# Reading a nanobody interface, one mutation at a time

The surface at stake here is a patch of exposed tryptophans set among charged side chains, acidic in some places and basic in others. It belongs to a DUF2716 domain-containing protein from Actinomycetes, and the binder laid over it is a nanobody, a single antibody domain that makes contact mainly through three loops, CDR1, CDR2 and CDR3. Every structure and every effect on binding described below was computed, not measured.

Target sequence: MTLTPCEDPLPADWISLSELPWHRLVTFGPEGYESYARLRLLPDPAHPGESENDVYAEDWRDGQLARLFGLLAAHTATPDDCYFCAWEGLAQGNPPAPAPQVIVPHRRYWLFRGPLADAGNWPESYRLGGAEPAFAWPSDRAWWVTLDVDPHWAGIAGPASLIGYLTADPHLDVVAADPAAPQPAYR

Starting nanobody: DVQLVESGGGLVQPGGSLRLSCAASGDTVSRSFNGWYRQAPGKQRELVATILRPFRIIYADSVKGRFTISRDNAKNTVYLQMNSLRPEDTAVYYCNAIRVSIEEPEKNYWGQGTLVTVSS

Modelled complex:
Amino acid sequence: MTLTPCEDPLPADWISLSELPWHRLVTFGPEGYESYARLRLLPDPAHPGESENDVYAEDWRDGQLARLFGLLAAHTATPDDCYFCAWEGLAQGNPPAPAPQVIVPHRRYWLFRGPLADAGNWPESYRLGGAEPAFAWPSDRAWWVTLDVDPHWAGIAGPASLIGYLTADPHLDVVAADPAAPQPAYR
Amino acid sequence: DVQLVESGGGLVQPGGSLRLSCAASGDTVSRSFNGWYRQAPGKQRELVATILRPFRIIYADSVKGRFTISRDNAKNTVYLQMNSLRPEDTAVYYCNAIRVSIEEPEKNYWGQGTLVTVSS
């Protein structure tokens, strides 16, 4: 099934009205969660100053976000009613009936709704291809996932028990994180 | 500023291959997000492929398995290898570079476009 554009931006007001620094907001999501983690799509740099241009293709962790969403479906009462943001920077041209915008400094998104199983299944008129969601959360707000275009990792927020479960999963590369601390970054 | 110059378009038969090139000047192609977009007659411009990181690559579903985007940082050049071409791939192909900043809105840079025609 294809995701549906929302009728208004109200479901995302906890993002658009947040007073967190924009960089913190787009990498770990809004405040209010017990614990935070990073899903690593590449290993963290082996040393300060390592360039991502020096990383080998076999280090890329393909399919990690889809695997994460598969697990998260069991950790919400609303797995069939989720919200997703698509980063406008990938789309070129306006759709005939644009979705409501979610706007923070330096990032603009369109807001969609649908089952978690349809993550990334955007309406064709938006010309987004198979881009991963920049933000995803269930309507009960049980957890939050964000994948900004800059980091080599996706941010996860949720109850401490969920984060502990994810960090222990042998098939995901999840590490606990303190959003207030500097995060590892490639040069 | 960044300037982008596409080359490699042309007429090919179905099943054929083409390699598009996008030479960048003014800035390095590294640390920018690089993509290829296309616009067929009567349609809106659509994403074909983009590189957000060395290995975070997004392809349109219609080109997966047939097209490959790559980047040569030493030459400041981005490529699109197009194999198993179909008539529906006929379009003007545009190179794109996106610069992001924590203090300013992202900046989009576009080439002039190169025409690809897939026809018998």

Residues are numbered sequentially along each chain. In the starting model, CDR2 does much of the work. The binder's R53 forms a salt bridge with the target's E52, R56 forms another with E132, and F55 sits against V55, Y56, A57 and W60. From CDR1, F33 meets the target's W87 and V149. CDR3 brings I98 and V100 to W87, and I102 to W22. Each variant below is built on the running best, which changes only when a variant is predicted to beat it.

## 1. F55L, S101Y, E106D

The first variant combines F55L in CDR2 with S101Y and E106D in CDR3. Together they are computed to be neutral, so the starting design remains the running best. L55 still touches the target's V55, Y56 and A57, and its backbone hydrogen-bonds to W60. Y101 only grazes H106, much as S101 grazed W22, and D106 stays at the fringe of W87 and H106. One greasy side chain replaces another at 55 and one acid another at 106, which may be why little changes.

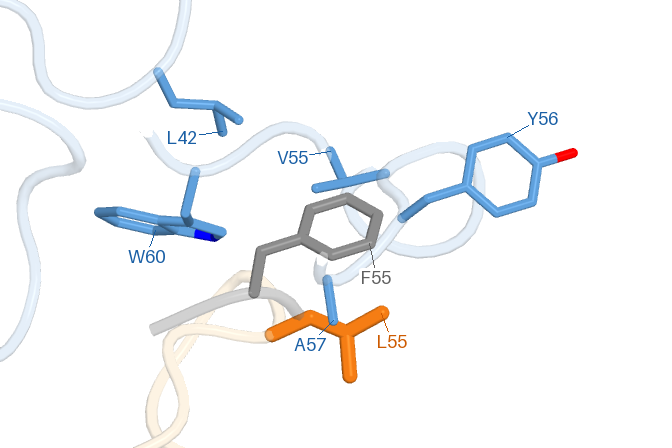
F55L in close-up, old side chain gray and new one orange, with the target's L42, V55, Y56, A57 and W60 in blue. These views use one predicted model apiece and draw its polar contacts as dashes; some don't hold up in repeat predictions, and the text doesn't count them.

## 2. F55H, S101T

This variant pairs F55H in CDR2 with S101T in CDR3. Predicted affinity hardly moves, and the starting design is still the one to beat. H55 leaves V55, Y56 and A57 for L42, keeps W60, and adds a backbone hydrogen bond to W60. T101 gains a backbone hydrogen bond to the target's R107. Against that, the binder's N108 loses its hydrogen bond to Q92, and E103 now sits near D150, where like charges repel. These gains and losses plausibly cancel.

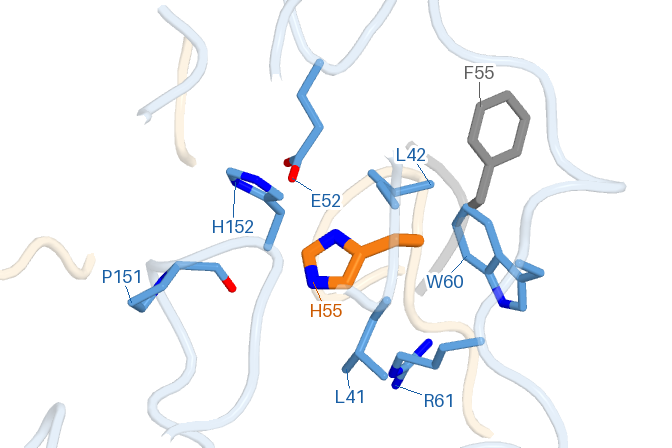
F55H in close-up, with the target's L42, E52, W60, P151 and H152 among the residues drawn.

## 3. R31Q

R31Q is a single mutation in CDR1. It is expected to leave affinity about where it was, and it is not carried forward. R31 lies against the target's R187, and Q31 finds no steady partner. The binder's R53 also gives up its hydrogen bond to the backbone of D150. Since R31 and R187 are both positively charged, their contact was probably worth little, which would make its loss cheap.

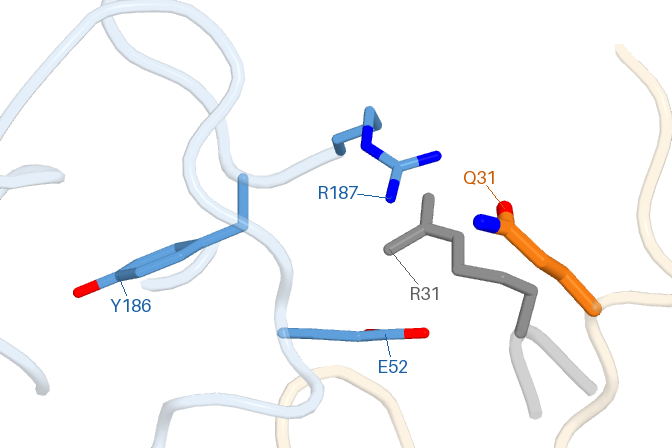
R31Q in close-up, with the target's E52, Y186 and R187.

## 4. R53P, I98L, I102L

Here R53P in CDR2 joins I98L and I102L in CDR3. The set is computed to be neutral against the starting design, which stays in place. P53 cannot keep the salt bridge with the target's E52 or the hydrogen bond to the backbone of D150. Meanwhile L98 holds W87 and adds G89, while L102 reaches W22, H23, T27 and D150 and gains a backbone hydrogen bond to D150. The extra CDR3 contact may offset the lost charge pair, though the three effects cannot be separated.

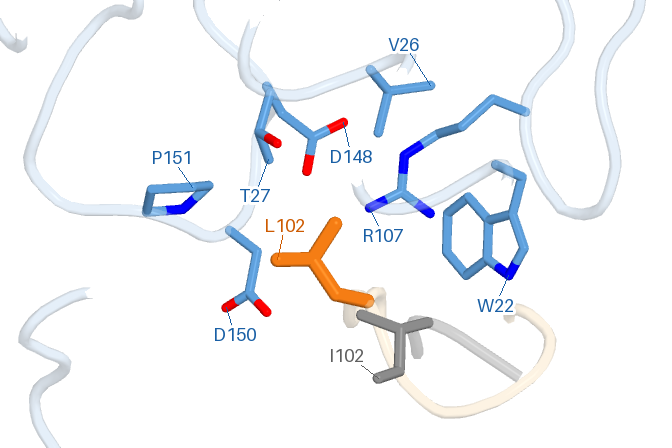
I102L in close-up, the old binder laid onto the new pose, with the target's W22, T27 and D150 among the residues drawn.

## 5. E104D

E104D shortens an acidic side chain in CDR3. Predicted affinity stays level, so the running best does not change. Both the old and the new side chain merely brush the target's H106, and the only other difference is that the binder's I58 now also touches G130. The charge is the same and the contact was slight to begin with, so a flat result is unsurprising.

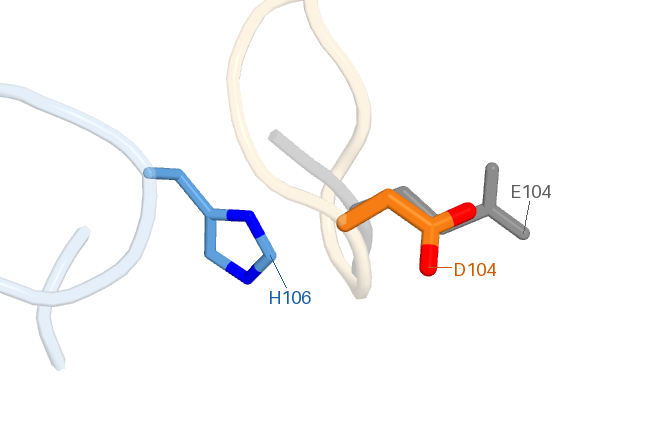
E104D in close-up, with the target's H106.

## 6. R53K

R53K swaps one positively charged side chain for another in CDR2. It too is computed to be neutral, and R53 is retained. K53 keeps both the salt bridge with the target's E52 and the hydrogen bond to the backbone of D150, and it gains contact with D150 itself. In CDR3, I98 lets go of W87. The likeliest reading is that a positive charge facing E52 matters more than which residue carries it.

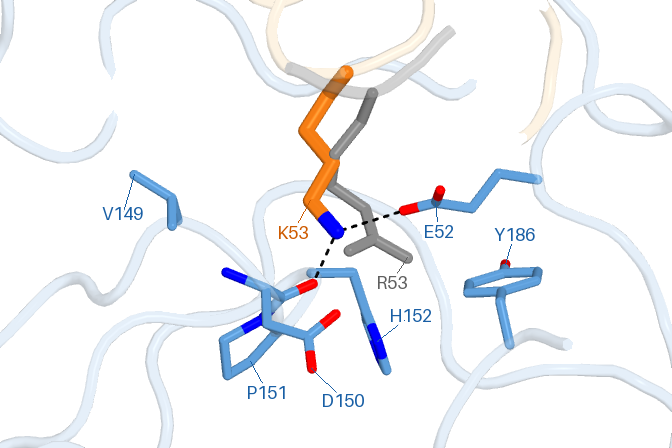
R53K in close-up, with the target's E52, V149, D150, P151, H152 and Y186.

## 7. F33A, I58L

This variant joins F33A in CDR1 to I58L in CDR2. The pair is expected to enhance affinity, and both mutations are carried forward in a new running best. A33 keeps contact with the target's W87 but gives up V149, while L58 holds L90 and A131 just as I58 did. The gains lie in CDR3, where I98 adds G89, and I102 adds T27 and a backbone hydrogen bond to D150. R31 loses R187. A smaller residue at 33 may give CDR3 room to settle, but the pair was not split, so neither mutation can claim the gain.

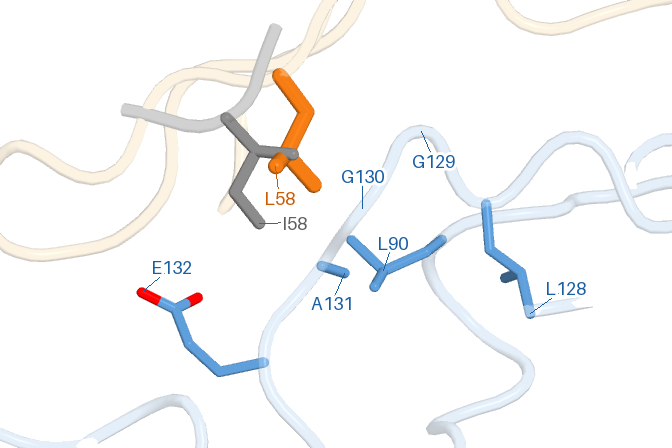
I58L in close-up, with the target's L90, L128, G129, G130, A131 and E132.

## 8. F55N

F55N puts a polar side chain in CDR2. Predicted affinity is essentially unchanged, and F55 stays. In the current running best, F55 rests against the target's L42, Y56 and W60. N55 trades all three for V55, where it also hydrogen-bonds to the backbone. Nearby, the binder's Y37 and P54 each pick up a hydrogen bond, while L52 loses L90. Polar contacts seem to replace greasy ones at roughly equal value.

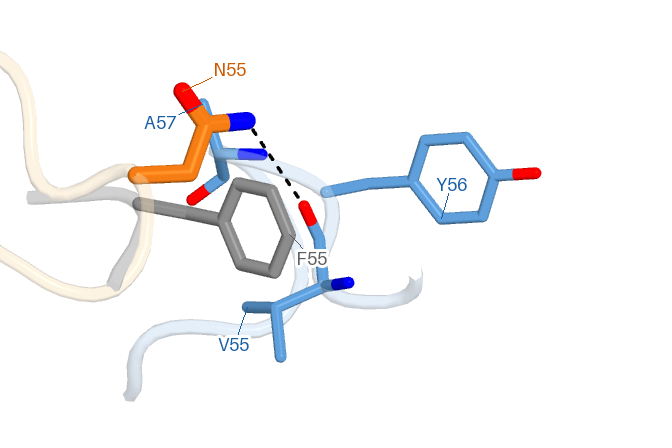
F55N in close-up, the old binder laid onto the new pose, with the target's V55, Y56 and A57.

## 9. N108L

N108L replaces a polar residue near the end of CDR3 with a greasy one. The swap is computed to be neutral and is left behind. N108 hydrogen-bonds to the target's Q92, whereas L108 simply rests against the same residue. One modest contact appears to stand in for another.

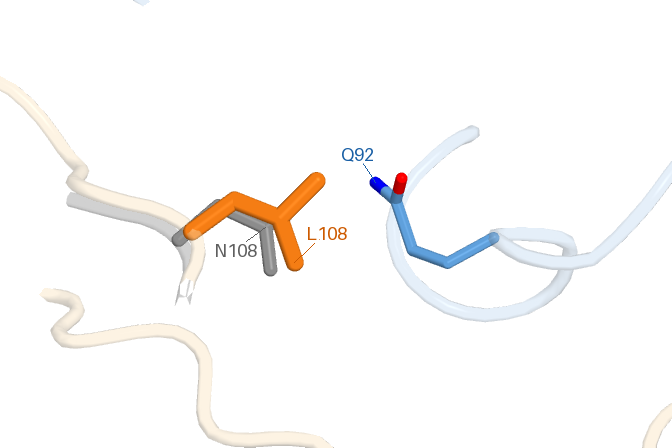
N108L in close-up, with the target's Q92.

## 10. E106D

E106D, seen earlier in a combination, is now tried alone in CDR3. It is expected to make little difference to affinity, so E106 remains. E106 lies at the edge of the target's W87, H106 and R107, and D106 forms a defined salt bridge with R107. That looks like an improvement on paper, yet the prediction does not reward it. Both residues offer R107 a negative charge, which may be what counts.

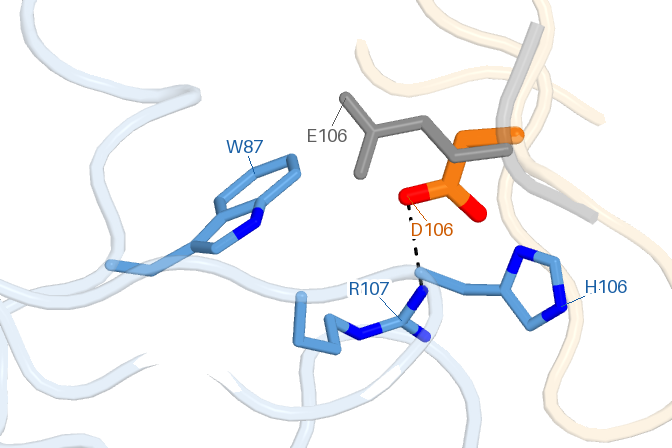
E106D in close-up, with the target's W87, H106 and R107.

## 11. F55W, R56I, I98V

Three mutations arrive together: F55W and R56I in CDR2, and I98V in CDR3. Predicted affinity decreases sharply, and none of them is kept. W55 meets the target's L41 and W60. I56 lies against L90 but cannot form the salt bridge that R56 made with E132, and V98 loses W87 and G89. The whole binder shifts, and E46 drops its salt bridge with R127. Losing charge pairs and greasy contact at once could explain the fall, but the blame cannot be assigned to any one mutation.

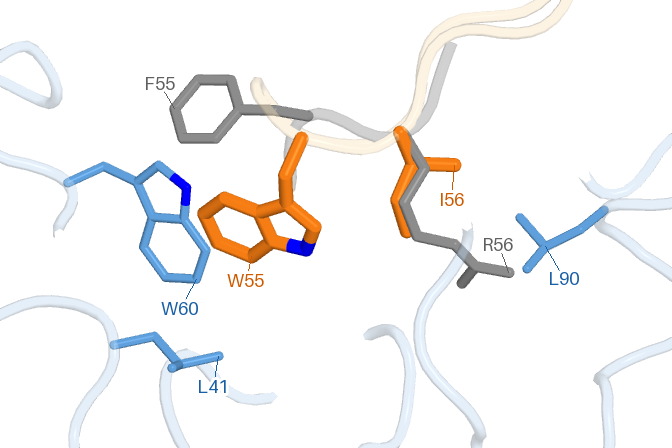
F55W and R56I in close-up, the old binder laid onto the new pose, with the target's L41, W60 and L90.

## 12. E106Y

E106Y replaces the CDR3 acid with a large aromatic residue. It is computed to be unfavorable, and E106 stays. Y106 does gain contact with the target's W87 and E88, but it leaves R107 without a nearby negative charge. I102 also loses T27 and its backbone hydrogen bond to D150. The aspartate at this position kept the charge and cost nothing, so the missing charge is a reasonable suspect.

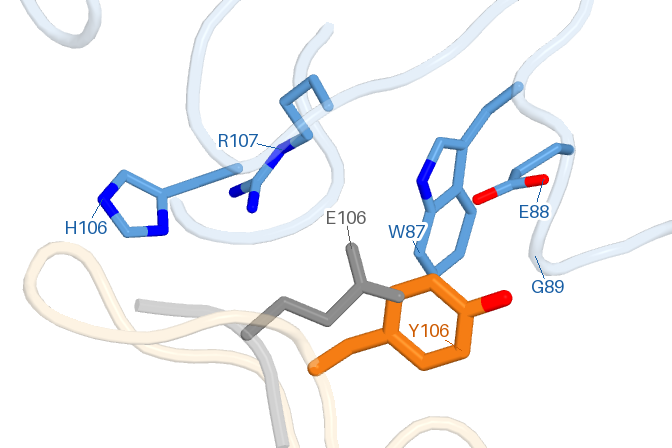
E106Y in close-up, with the target's W87, E88, G89, H106 and R107.

## 13. V29I

V29I is a small change in CDR1. Predicted affinity does not noticeably change, and V29 is retained. Neither V29 nor I29 has a steady contact with the target, and the two are similar greasy side chains, so there is little here to alter binding.

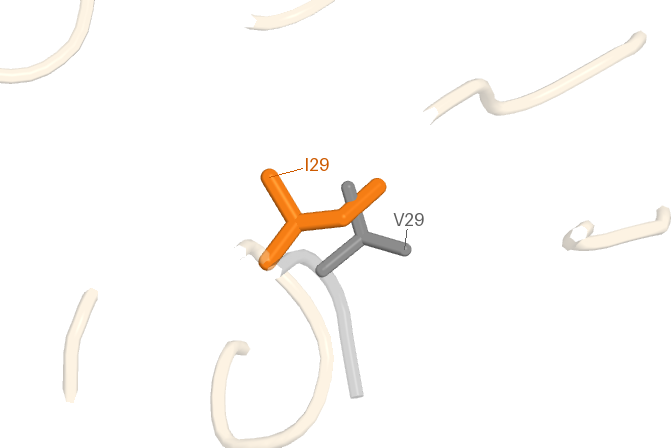
V29I in close-up, with no target residue near enough to be drawn.

## 14. A33K, R56H, N108Y

This variant sets A33K in CDR1 beside R56H in CDR2 and N108Y in CDR3. Overall it is computed to be neutral, and the running best stands. K33 swaps contact with the target's W87 for a hydrogen bond to the backbone of G89. H56 gives up the salt bridge with E132 for L90 and A131, and Y108 has no steady contact. The binder shifts, bringing T28 and S30 to N53 and E52. New contacts may compensate for lost ones, but three mutations and a moved pose leave the reason unsettled.

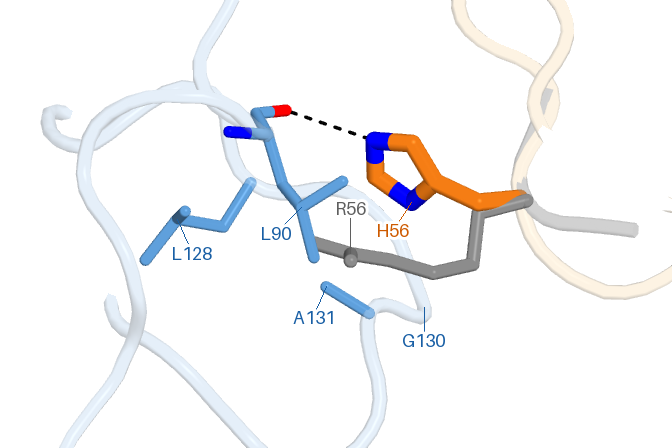
R56H in close-up, the old binder laid onto the new pose, with the target's L90, L128, G130 and A131.

## 15. F55G

F55G strips the side chain from position 55 in CDR2. It is expected to enhance affinity strongly, and it is carried forward in a new running best. G55 just skims the target's A57 and W60, where F55 had leaned on L42, Y56 and W60. Elsewhere R31 reaches R187, L52 reaches V149 and R53 reaches W60, while E46 loses its salt bridge with R127. The contacts alone do not account for so large a gain. Glycine's lack of a side chain may let the loop fit more easily, something leucine, histidine and asparagine could not offer.

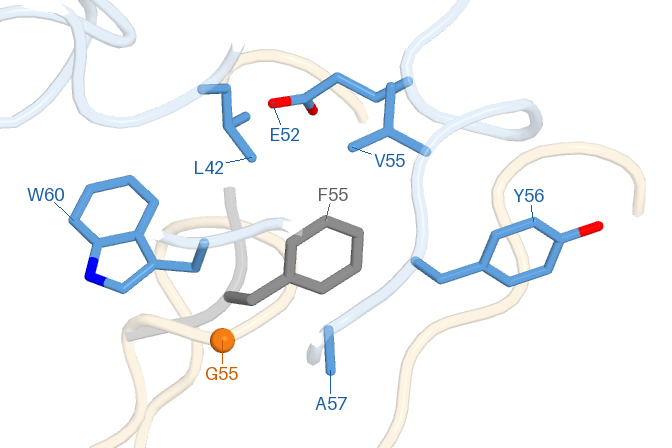
F55G in close-up, with the target's L42, E52, V55, Y56, A57 and W60.

## 16. T28S, P54Y, K107E

The next combination is T28S in CDR1, P54Y in CDR2 and K107E in CDR3. Predicted affinity increases, and all three mutations join the running best. P54 touched only the target's E52 and V55. Y54 lies against L42, E52, W60, P151, H152 and Y186, and hydrogen-bonds to the backbone of D150. Positions 28 and 107 have no steady contact before or after. A large aromatic side chain that can also hydrogen-bond suits this mixed pocket, so Y54 is the likeliest contributor, though no variant isolates it.

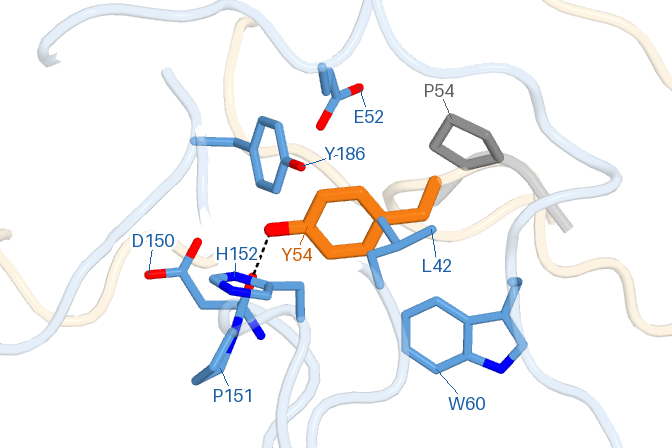
P54Y in close-up, with the target's L42, E52, W60, D150, P151, H152 and Y186.

## 17. S32D

S32D introduces a negative charge in CDR1. It is expected to reduce affinity, so S32 is kept. Neither residue has a steady contact with the target, and the losses appear elsewhere: L47 leaves A91, T50 drops its hydrogen bond to the backbone of L90, and R53 drops one to the backbone of R187. A charge that finds no partner on the target brings no evident benefit, but the contacts do not show how it causes these losses.

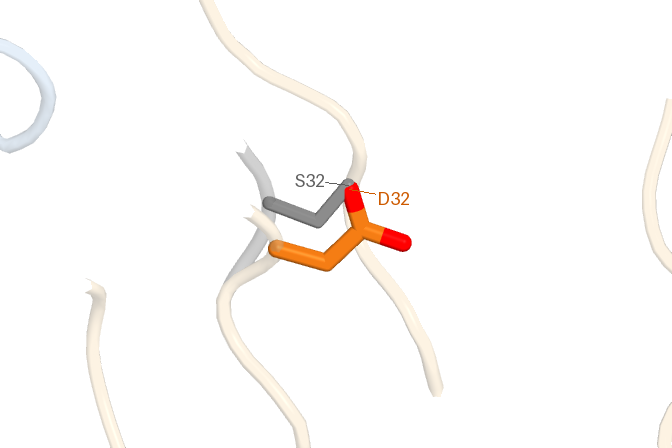
S32D in close-up, with no target residue near enough to be drawn.

## 18. V100N

V100N puts a polar side chain in the middle of CDR3. It is computed to be strongly unfavorable, and V100 stays. N100 still touches the target's W87 and V149 and keeps its backbone hydrogen bond to R107, but it loses D150. The binder's R31 also gives up a salt bridge with D150, while L47 and T50 lose A91 and L90. A polar side chain is probably a poor match for the greasy surface of W87 and V149.

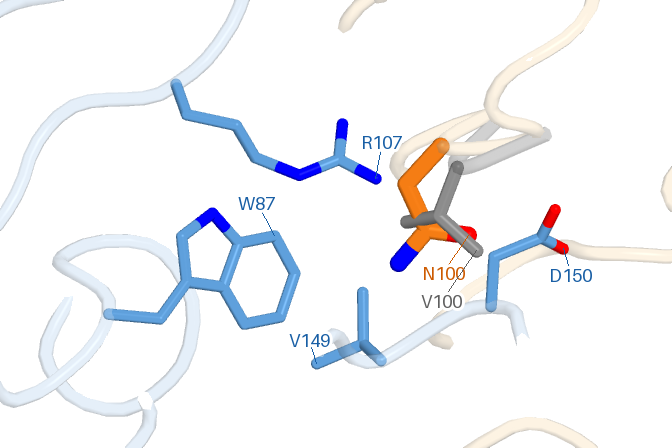
V100N in close-up, with the target's W87, R107, V149 and D150.

## The final design

The best design is therefore the one that emerged from variant 16. It carries T28S, F33A, P54Y, F55G, I58L and K107E, and its predicted affinity is far higher than that of the starting nanobody.

Final nanobody: DVQLVESGGGLVQPGGSLRLSCAASGDSVSRSANGWYRQAPGKQRELVATILRYGRILYADSVKGRFTISRDNAKNTVYLQMNSLRPEDTAVYYCNAIRVSIEEPEENYWGQGTLVTVSS

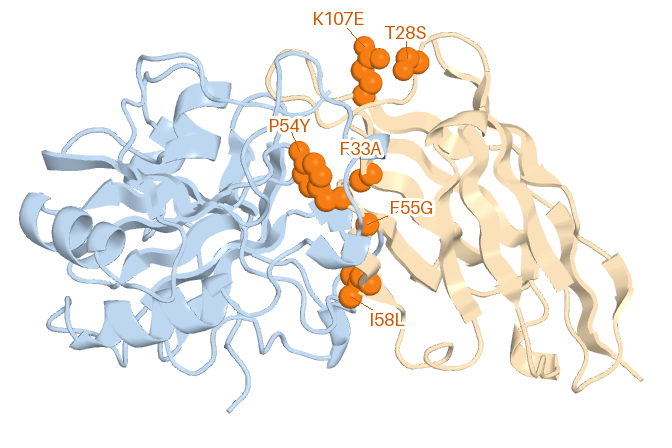
The whole final complex, target pale blue and binder pale orange, with the side chains that differ from the start shown as orange spheres.

## What this target wants from a binder

The predictions favor a CDR2 that is slim at position 55 and broad at 54. Glycine at 55 gave a large gain on its own, while leucine, histidine and asparagine changed little, and tryptophan appeared only in a combination that fared far worse. Next door, tyrosine at 54 fills the pocket around the target's L42, W60, P151 and Y186, although its benefit was seen only alongside two other mutations.

Charge should answer charge. A positive residue at 53 faces the target's E52 and D150, and lysine serves about as well as arginine. Even proline was tolerated there in one combination, so the salt bridge looks helpful rather than essential. R56 pairs with E132, but its replacements came only in mixed variants, one neutral and one far worse. At 106 an acid suits R107, and tyrosine is predicted to be worse.

In CDR3, the predictions favor a greasy residue at 100, against W87 and V149, and speak clearly against asparagine. Isoleucine at 98 and 102 extends that greasy contact, and leucine at both was tolerated in a combination. Position 108 is forgiving. Alanine at 33 and leucine at 58 arrived together in an improved design, so their separate worth remains open.

The main things to avoid are a polar side chain at 100, the loss of the acid at 106, and a new negative charge at 32, even though that residue has no steady contact with the target.